Substitutions in a minibinder against a bacterial four helix bundle protein

Target sequence: MHPDDPVSPREAVRSYRDLNLWKEAKILAIEVLRIADGPTLSRRRALCDQISRSAISVPSNIAEGDERCSNRDSIRFLYIARGSAAELATQLEIAHDIGALTPTEYQSTHRRLYSVNQLLGGTIRMRQERLRQEERHP

Starting binder sequence: MAEALRRIADAYLEVMVEGLESAPEEDREEWAVFFVEHAFRRFGDPEFREAFREAVRREERLPEVLRRALRRVE

This is the structural model for those sequences.
């Protein structure tokens, strides 16, 4: 091992696991997956599968975006995560409309989705500003 | 079921369009291709892909960028 290897001076967060955004998205995904295993939603196989995939996609794409070297690549993955959150919100609303979620389940997931979306929006805006600054100061 | 797929595709496309409108103009087509590729790989269901194509056909914001992206992915 070479002791002179530089540590990146731009490193503010060492792992996506330290991000509040990722932590909240993971909690949301776990909650949704537990609901998907529940007796009512599990009988709706196609919807249940879609809900489960969307729920996993949110934290997965947040992690992917954080692992990217550039703000440009990161922003694209964060928009994928936001799109997955919008899909999940729609799927949960449909599940609620057809009686496949309890009111408590819908309220809880809706509240967490709101929080995740706020954090996603803030992170996207921060990275967009960094990207604009990079283009002005190459 | 067809209506549910349309609602889901519309929700996803709305976020994509927001992303494209915020992107540097020179990047928009490549971002659009990236978004469409990710959507199609994530949703392997032919019914979702068709619902998404229909959503793109209905979309009035950045229609040429979205249609070119769709053609490039397919």
């Amino acid at each position: 091992m070479h002791p002179d290897d530089p540590v990146s001076p731009r490193e503010a967060v060492r792992s996506y696991r330290d991000l509040n955004l990722w932590k909240e998205a993971k909690i949301l995904a776990i909650e949704v997956l537990r609901i998907a295993d529940g007796p009512t939603l599990s009988r709706r196989r196609a919807l249940c599968d879609q809900i489960s995939r969307s729920a996993i996609s949110v934290p997965s794409n947040i992690a992917e975006g954080d692992e990217r070297c550039s703000n440009r690549d990161s922003i694209r993955f964060l928009y994928i995560a936001r799109g997955s959150a919008a899909e999940l919100a729609t799927q949960l609303e449909i599940a609620h409309d057809i009686g496949a979620l309890t009111p408590t389940e819908y309220q809880s997931t809706h509240r967490r989705l709101y929080s995740v979306n706020q954090l996603l929006g803030g992170t996207i805006r921060m990275r967009q500003e960094r990207l604009r600054q990079e283009e002005r100061h190459p | 079921m067809a209506e549910a797929l349309r609602r889901i595709a519309d929700a996803y496309l709305e976020v994509m369009v927001e992303g494209l409108e915020s992107a540097p103009e020179e990047d928009r087509e490549e971002w659009a291709v990236f978004f469409v590729e990710h959507a199609f790989r994530r949703f392997g269901d032919p019914e979702f892909r068709e619902a998404f194509r229909e959503a793109v056909r209905r979309e009035e914001r950045l229609p040429e960028v979205l249609r070119r992206a769709l053609r490039r992915v397919e």

Nothing here is measured in a lab: every structure and every outcome is a computed prediction.

Problem 1. With the starting binder as the template, how does the candidate E18→R + H38→Y fare?

Solution. It ranks far worse. In helix 1, binder E18 forms a salt bridge with target R82, whereas R18 puts two positive charges together, a likely penalty. In helix 2, Y38 keeps the contact with target I80 and adds hydrogen bonds to target S57 and N61, without rescuing the pair.

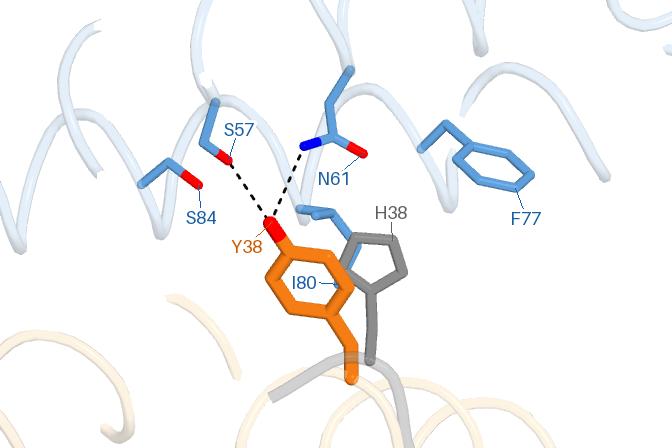
H38→Y near target S57, N61 and I80, with the old side chain gray, the new one orange and target residues blue. Dashes in these pictures mark polar contacts in a single prediction; the text goes by what most predictions agree on, which may be fewer bonds.

Problem 2. What does R42→V + F48→L do?

Solution. The pair ranks better and becomes the template. V42, in helix 2, gives up arginine's contacts with target R53 and S57, while its backbone and that of binder G44 hydrogen-bond to target Q50. In helix 3, L48 rests against target Q50, where F48 only grazed target E87. Binder Y12 also reaches target S84. A closer fit around Q50 may explain the gain.

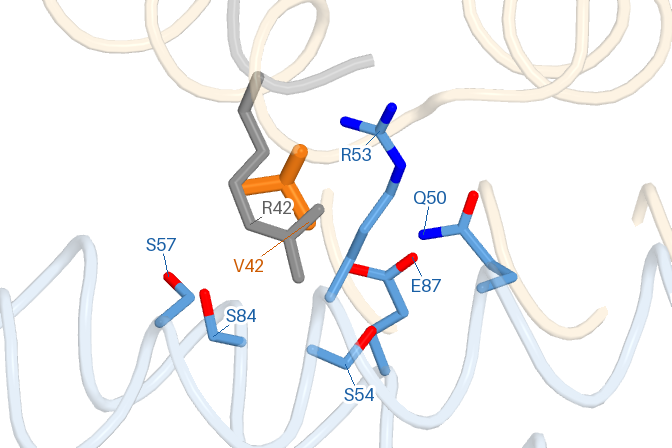
R42→V amid target Q50, R53, S57 and E87.

Problem 3. How does G19→I + P24→Q compare with this template?

Solution. The predicted loss is large. Binder G19 in helix 1 and P24 in the following loop only brush target Y79 and R72, respectively. The candidate cannot be placed reliably on the target, so there are no new contacts to explain the result.

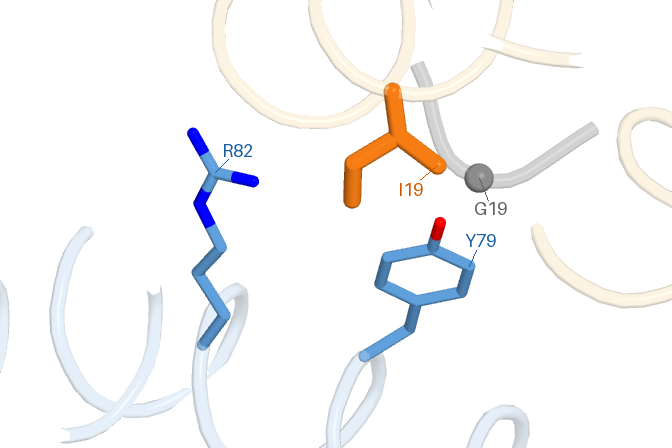
G19→I beside target Y79 and R82.

Problem 4. What follows from I8→T + Y12→H + H38→I?

Solution. This candidate comes out behind in the prediction. In helix 1, the smaller, polar T8 retains target E87 and Q91 but loses T90 and I94, plausibly weakening the hydrophobic packing. H12 trades contact with target S84 for a hydrogen bond to target E87, and I38 still meets target I80.

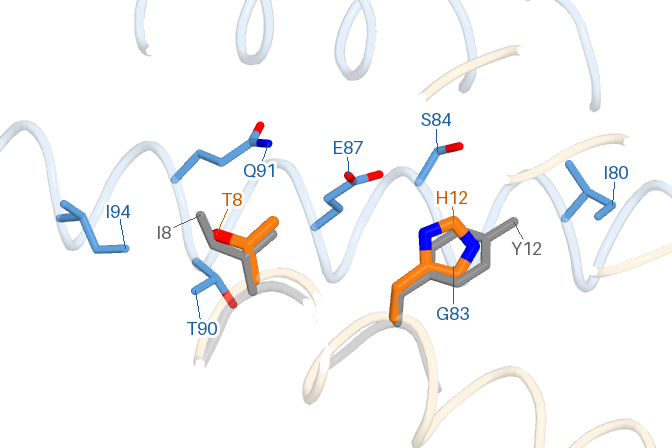
I8→T and Y12→H facing target G83, S84, E87, T90, Q91 and I94.

Problem 5. What is the effect of F34→W + V42→D + F43→S?

Solution. They are predicted to destabilize the complex greatly. W34 in helix 2 covers the same target R76, F77 and I80 as phenylalanine. D42 loses the backbone bond to target Q50, as does binder G44, and S43 in the loop loses phenylalanine's contact with target E87. These losses are the likelier cause.

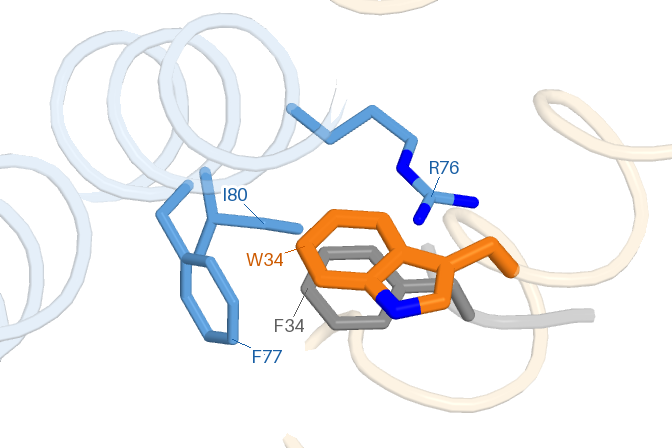
F34→W against target R76, F77 and I80.

Problem 6. Where does A11→Y + G44→Q + D45→E rank?

Solution. It ranks far worse. Binder A11 in helix 1 fits against target A86, while the bulky Y11 meets target T90 instead. In the loop, Q44 touches target R53 but loses glycine's backbone bond to target Q50. E45 gains a salt bridge with target R53 while approaching the like-charged target D49. Crowding, a changed loop shape or repulsion could each contribute.

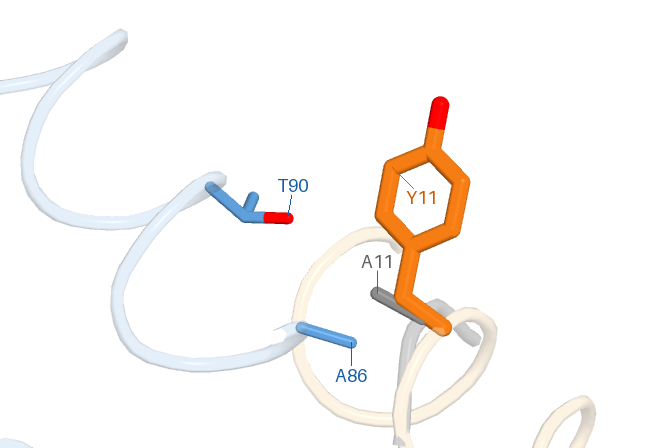
A11→Y near target A86 and T90.

Problem 7. What happens with E18→S + F43→Y?

Solution. The result is a predicted loss. S18, short and uncharged, gives up the salt bridge with target R82 and most contact with target Y79. Y43 adds a hydrogen bond to target E87, but both nearby backbone bonds to target Q50 disappear. The new bond apparently does not compensate.

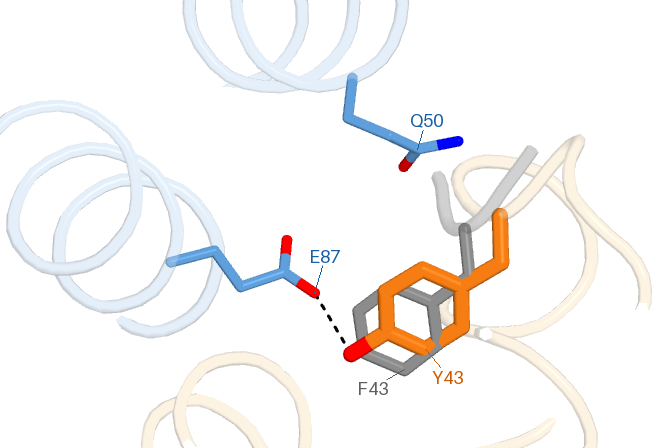
F43→Y with target Q50 and E87.

Problem 8. How is Y12→I + E18→F judged?

Solution. It is predicted to be severely damaging. I12 shifts from target G83 and S84 to E87. F18 keeps contact with target Y79 but has no charge to pair with target R82. Binder A11 also loses target A86, suggesting that helix 1 sits less snugly.

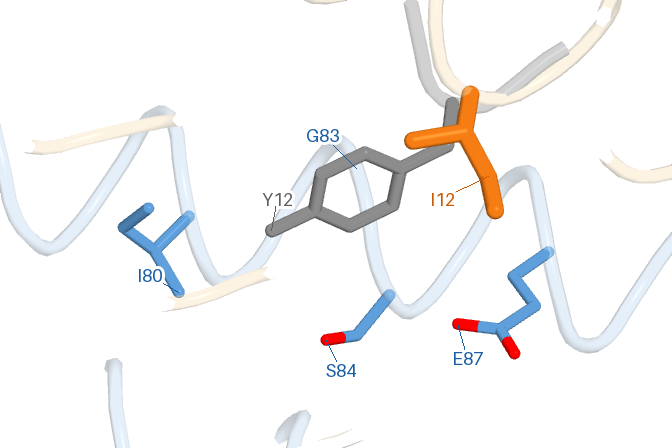
Y12→I near target G83, S84 and E87.

Problem 9. What comes of A4→P + A11→L + E18→D?

Solution. The candidate falls far behind in the prediction. P4, a residue that can distort helices, retains little of alanine's contact with target I94, and binder R7 loses its salt bridge with target E93. L11 still meets target A86. D18 keeps the negative charge but forms no bridge to target R82, probably because it is shorter than glutamate.

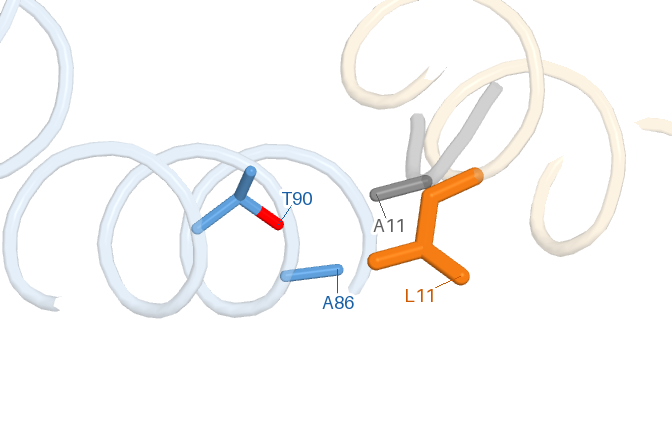
A11→L beside target A86 and T90.

Problem 10. How does V15→I + D27→Y + F34→L perform?

Solution. It ranks far worse. In the template, V15 in helix 1 lies against target R82 and G83, D27 in helix 2 pairs with target R72, and F34 covers target R76, F77 and I80. Tyrosine cannot supply that salt bridge, but the candidate's binding position is too uncertain to identify a cause.

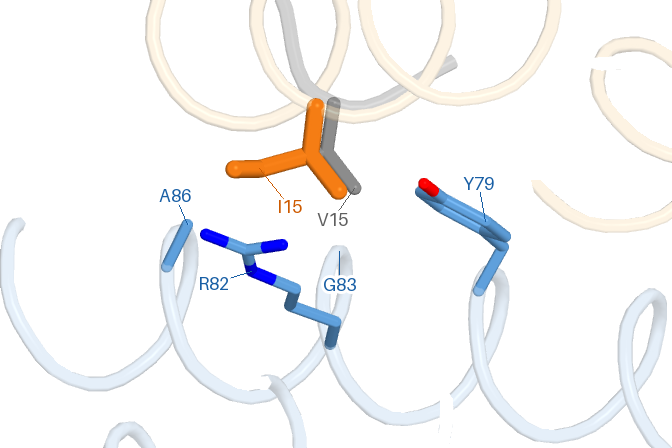
V15→I near target Y79, R82, G83 and A86.

Problem 11. What does G19→A + S22→T + W31→F bring?

Solution. It is predicted to destabilize the complex. In helix 1, A19 makes fuller contact with target Y79, and T22 hydrogen-bonds to target Y79 and Q128. In helix 2, the smaller ring of F31 keeps target R76 but exchanges I75 for Y79, while binder F35 loses target R76. Poorer aromatic packing may outweigh the additions.

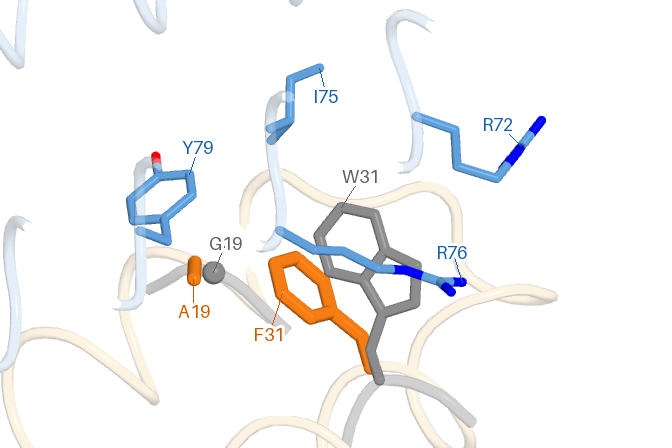
W31→F and G19→A around target I75, R76 and Y79.

Problem 12. How does E18→S + R58→S turn out?

Solution. The template again comes out ahead in the prediction. Binder position 58, in helix 3, has no lasting target contact with either side chain. That points to S18 and its missing salt bridge with target R82, although an indirect effect of S58 remains possible.

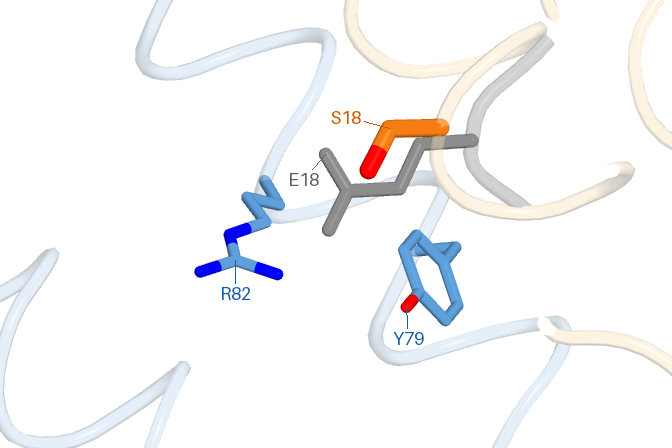
E18→S beside target Y79 and R82.

Problem 13. What is the outcome of Y12→L + R41→L?

Solution. The pair is predicted to be tolerated, ranking about level, and the template stays. L12 keeps target G83 and exchanges S84 for E87, suggesting that this site does not require a ring. Position 41 in helix 2 only skims target R53 either way. Binder R7 gains a salt bridge with target D97, while binder F43 loses target E87.

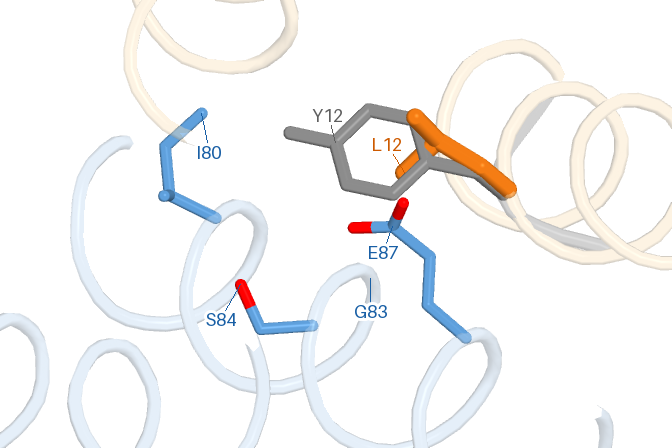
Y12→L facing target G83, S84 and E87.

Problem 14. What results from G19→L + P24→Y + L48→H?

Solution. There is a large predicted loss. L19 meets target Y79, Y24 hydrogen-bonds to target E135, and H48 hydrogen-bonds to target Q50. Meanwhile binder F35 loses target R76, and V42 its bond to target Q50. The contacts do not clearly explain the drop, though extra bulk or the loss of proline's rigidity might.

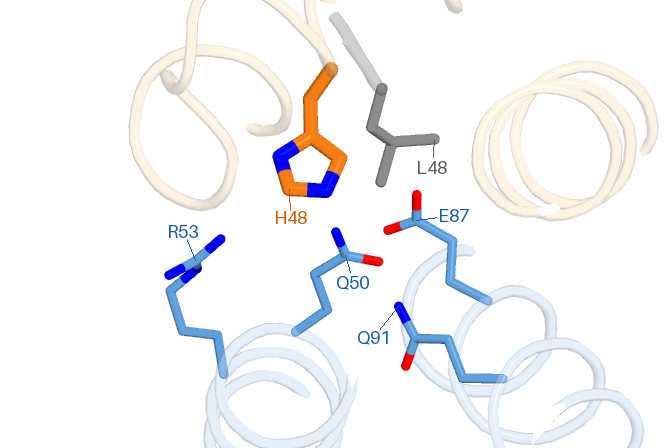
L48→H near target Q50, R53 and E87.

Problem 15. How does G19→A + V42→R measure up?

Solution. It is predicted to be advantageous and becomes the template. A19 rests its methyl group on target Y79. The restored R42 still meets target R53, but now forms a salt bridge with target E87 and a hydrogen bond to target S84, both absent at the start. Binder R7 pairs with target D97, while L48 loses target Q50. Arginine's value may depend on its surroundings, though neither substitution is isolated.

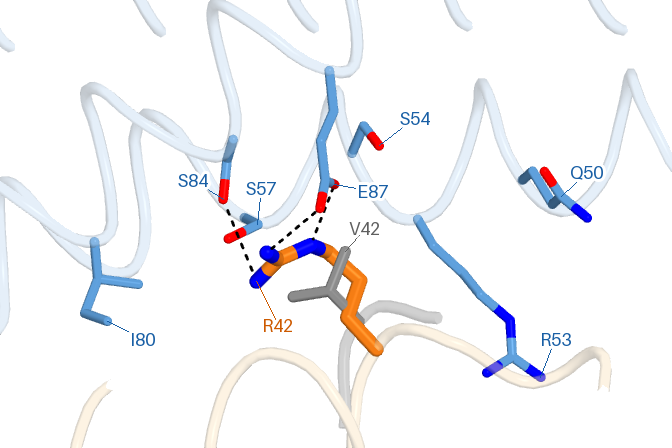
V42→R among target Q50, R53, S84 and E87.

Problem 16. Against this template, what does A4→L + V15→A + S22→D do?

Solution. It ranks far worse. L4 preserves the contact with target I94. A15 keeps target R82 but loses G83, perhaps leaving a gap where valine fills the space over glycine. D22 hydrogen-bonds to target Y79 instead of Q128, and binder I8 loses target T90.

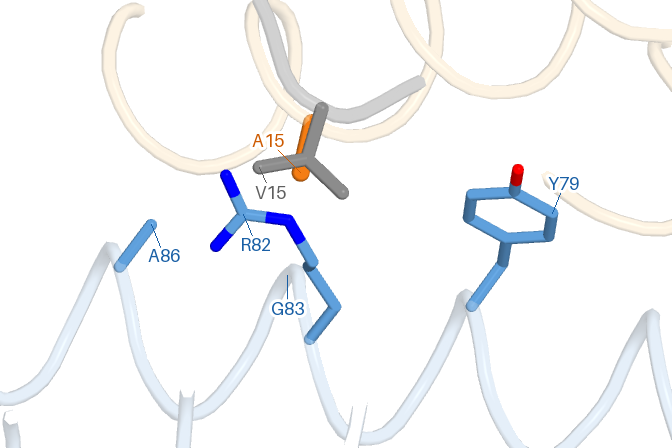
V15→A near target R82, G83 and A86.

Problem 17. What is predicted for P24→W + F35→V?

Solution. The pair is predicted to be very damaging. W24 finds target R132 from the loop. In helix 2, however, F35 spans target R76, Y79 and I80, whereas V35 only grazes I80. Losing that broad contact is a likely cause, and losing the proline may add to it.

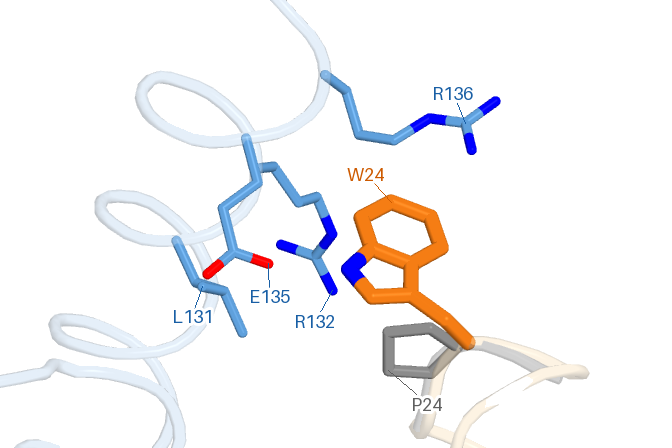
P24→W near target R132 and E135.

Problem 18. Where does W31→D + F35→W land?

Solution. It lands far behind in the prediction. D31 makes salt bridges with target R72 and R76 but gives up tryptophan's packing against target I75 and R76. W35 keeps target Y79 and I80 while losing R76. Charge pairing seems a poor replacement for aromatic coverage here.

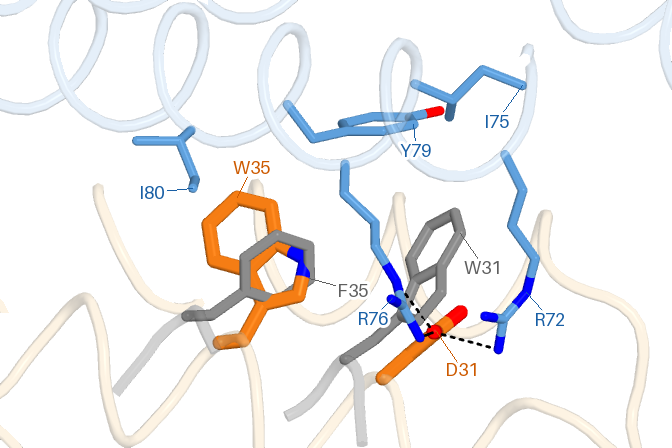
F35→W and W31→D facing target R72, I75, R76, Y79 and I80.

Problem 19. What changes with L5→F + E59→D + L62→Y?

Solution. The candidate ranks better and becomes the template. Neither binder position 5 in helix 1 nor loop positions 59 and 62 contact the target consistently, before or after. Binder L48 regains target Q50, while R7 loses target D97 and F35 loses target R76. The contacts leave the gain unexplained; it may arise within the binder's own fold.

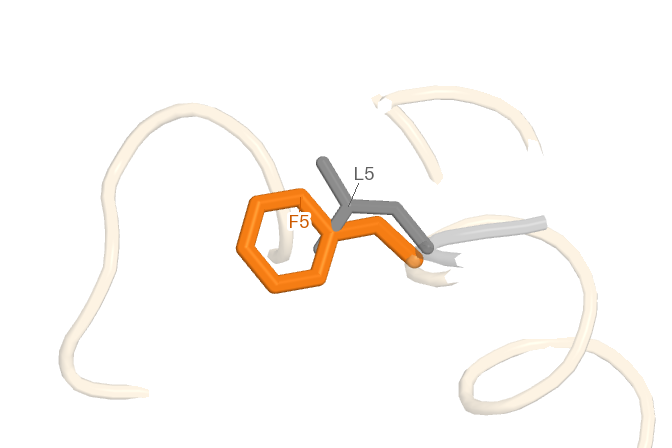
L5→F, with no target residue close enough to be drawn.

This last template is the best design overall. It ranks far better than the start, has a confidently predicted interface, and carries L5→F + G19→A + F48→L + E59→D + L62→Y, with position 42 back to arginine.

Final binder sequence: MAEAFRRIADAYLEVMVEALESAPEEDREEWAVFFVEHAFRRFGDPELREAFREAVRRDERYPEVLRRALRRVE

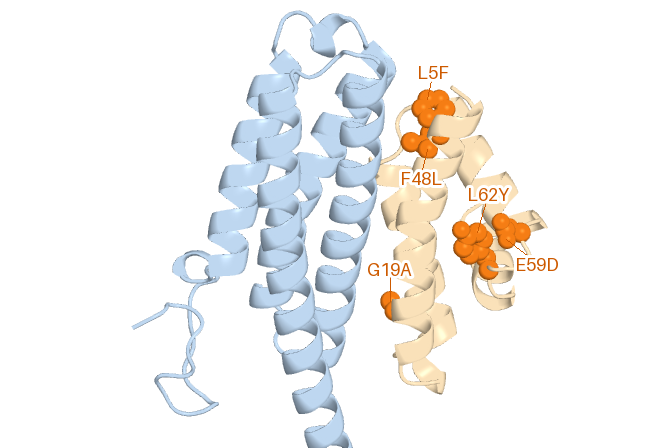
The whole final complex, with the target pale blue, the binder pale orange and side chains that differ from the start as orange spheres.

Since substitutions always come in groups, preferences at single positions are inferences. In binder helix 1, the predictions favor small A4 and A11 against target I94 and A86, hydrophobic I8 against target Q91 and I94, and V15 over target G83, with tyrosine or leucine at 12 and alanine at 19 beside target Y79. In helix 2, they favor aromatic W31, F34 and F35 across target I75, R76, F77, Y79 and I80. Farther along, they favor F43 against target E87 and L48 against target Q50.

Around this packing, the predictions favor complementary charges: binder E18 with target R82, binder R7 with target E93, binder D27 with target R72, and binder R42 with target E87. They disfavor candidates that replace binder E18 or P24, put bulky residues at 11 or 19, or shrink the side chains at 8, 15, 31 or 35, even when new hydrogen bonds or salt bridges appear in exchange.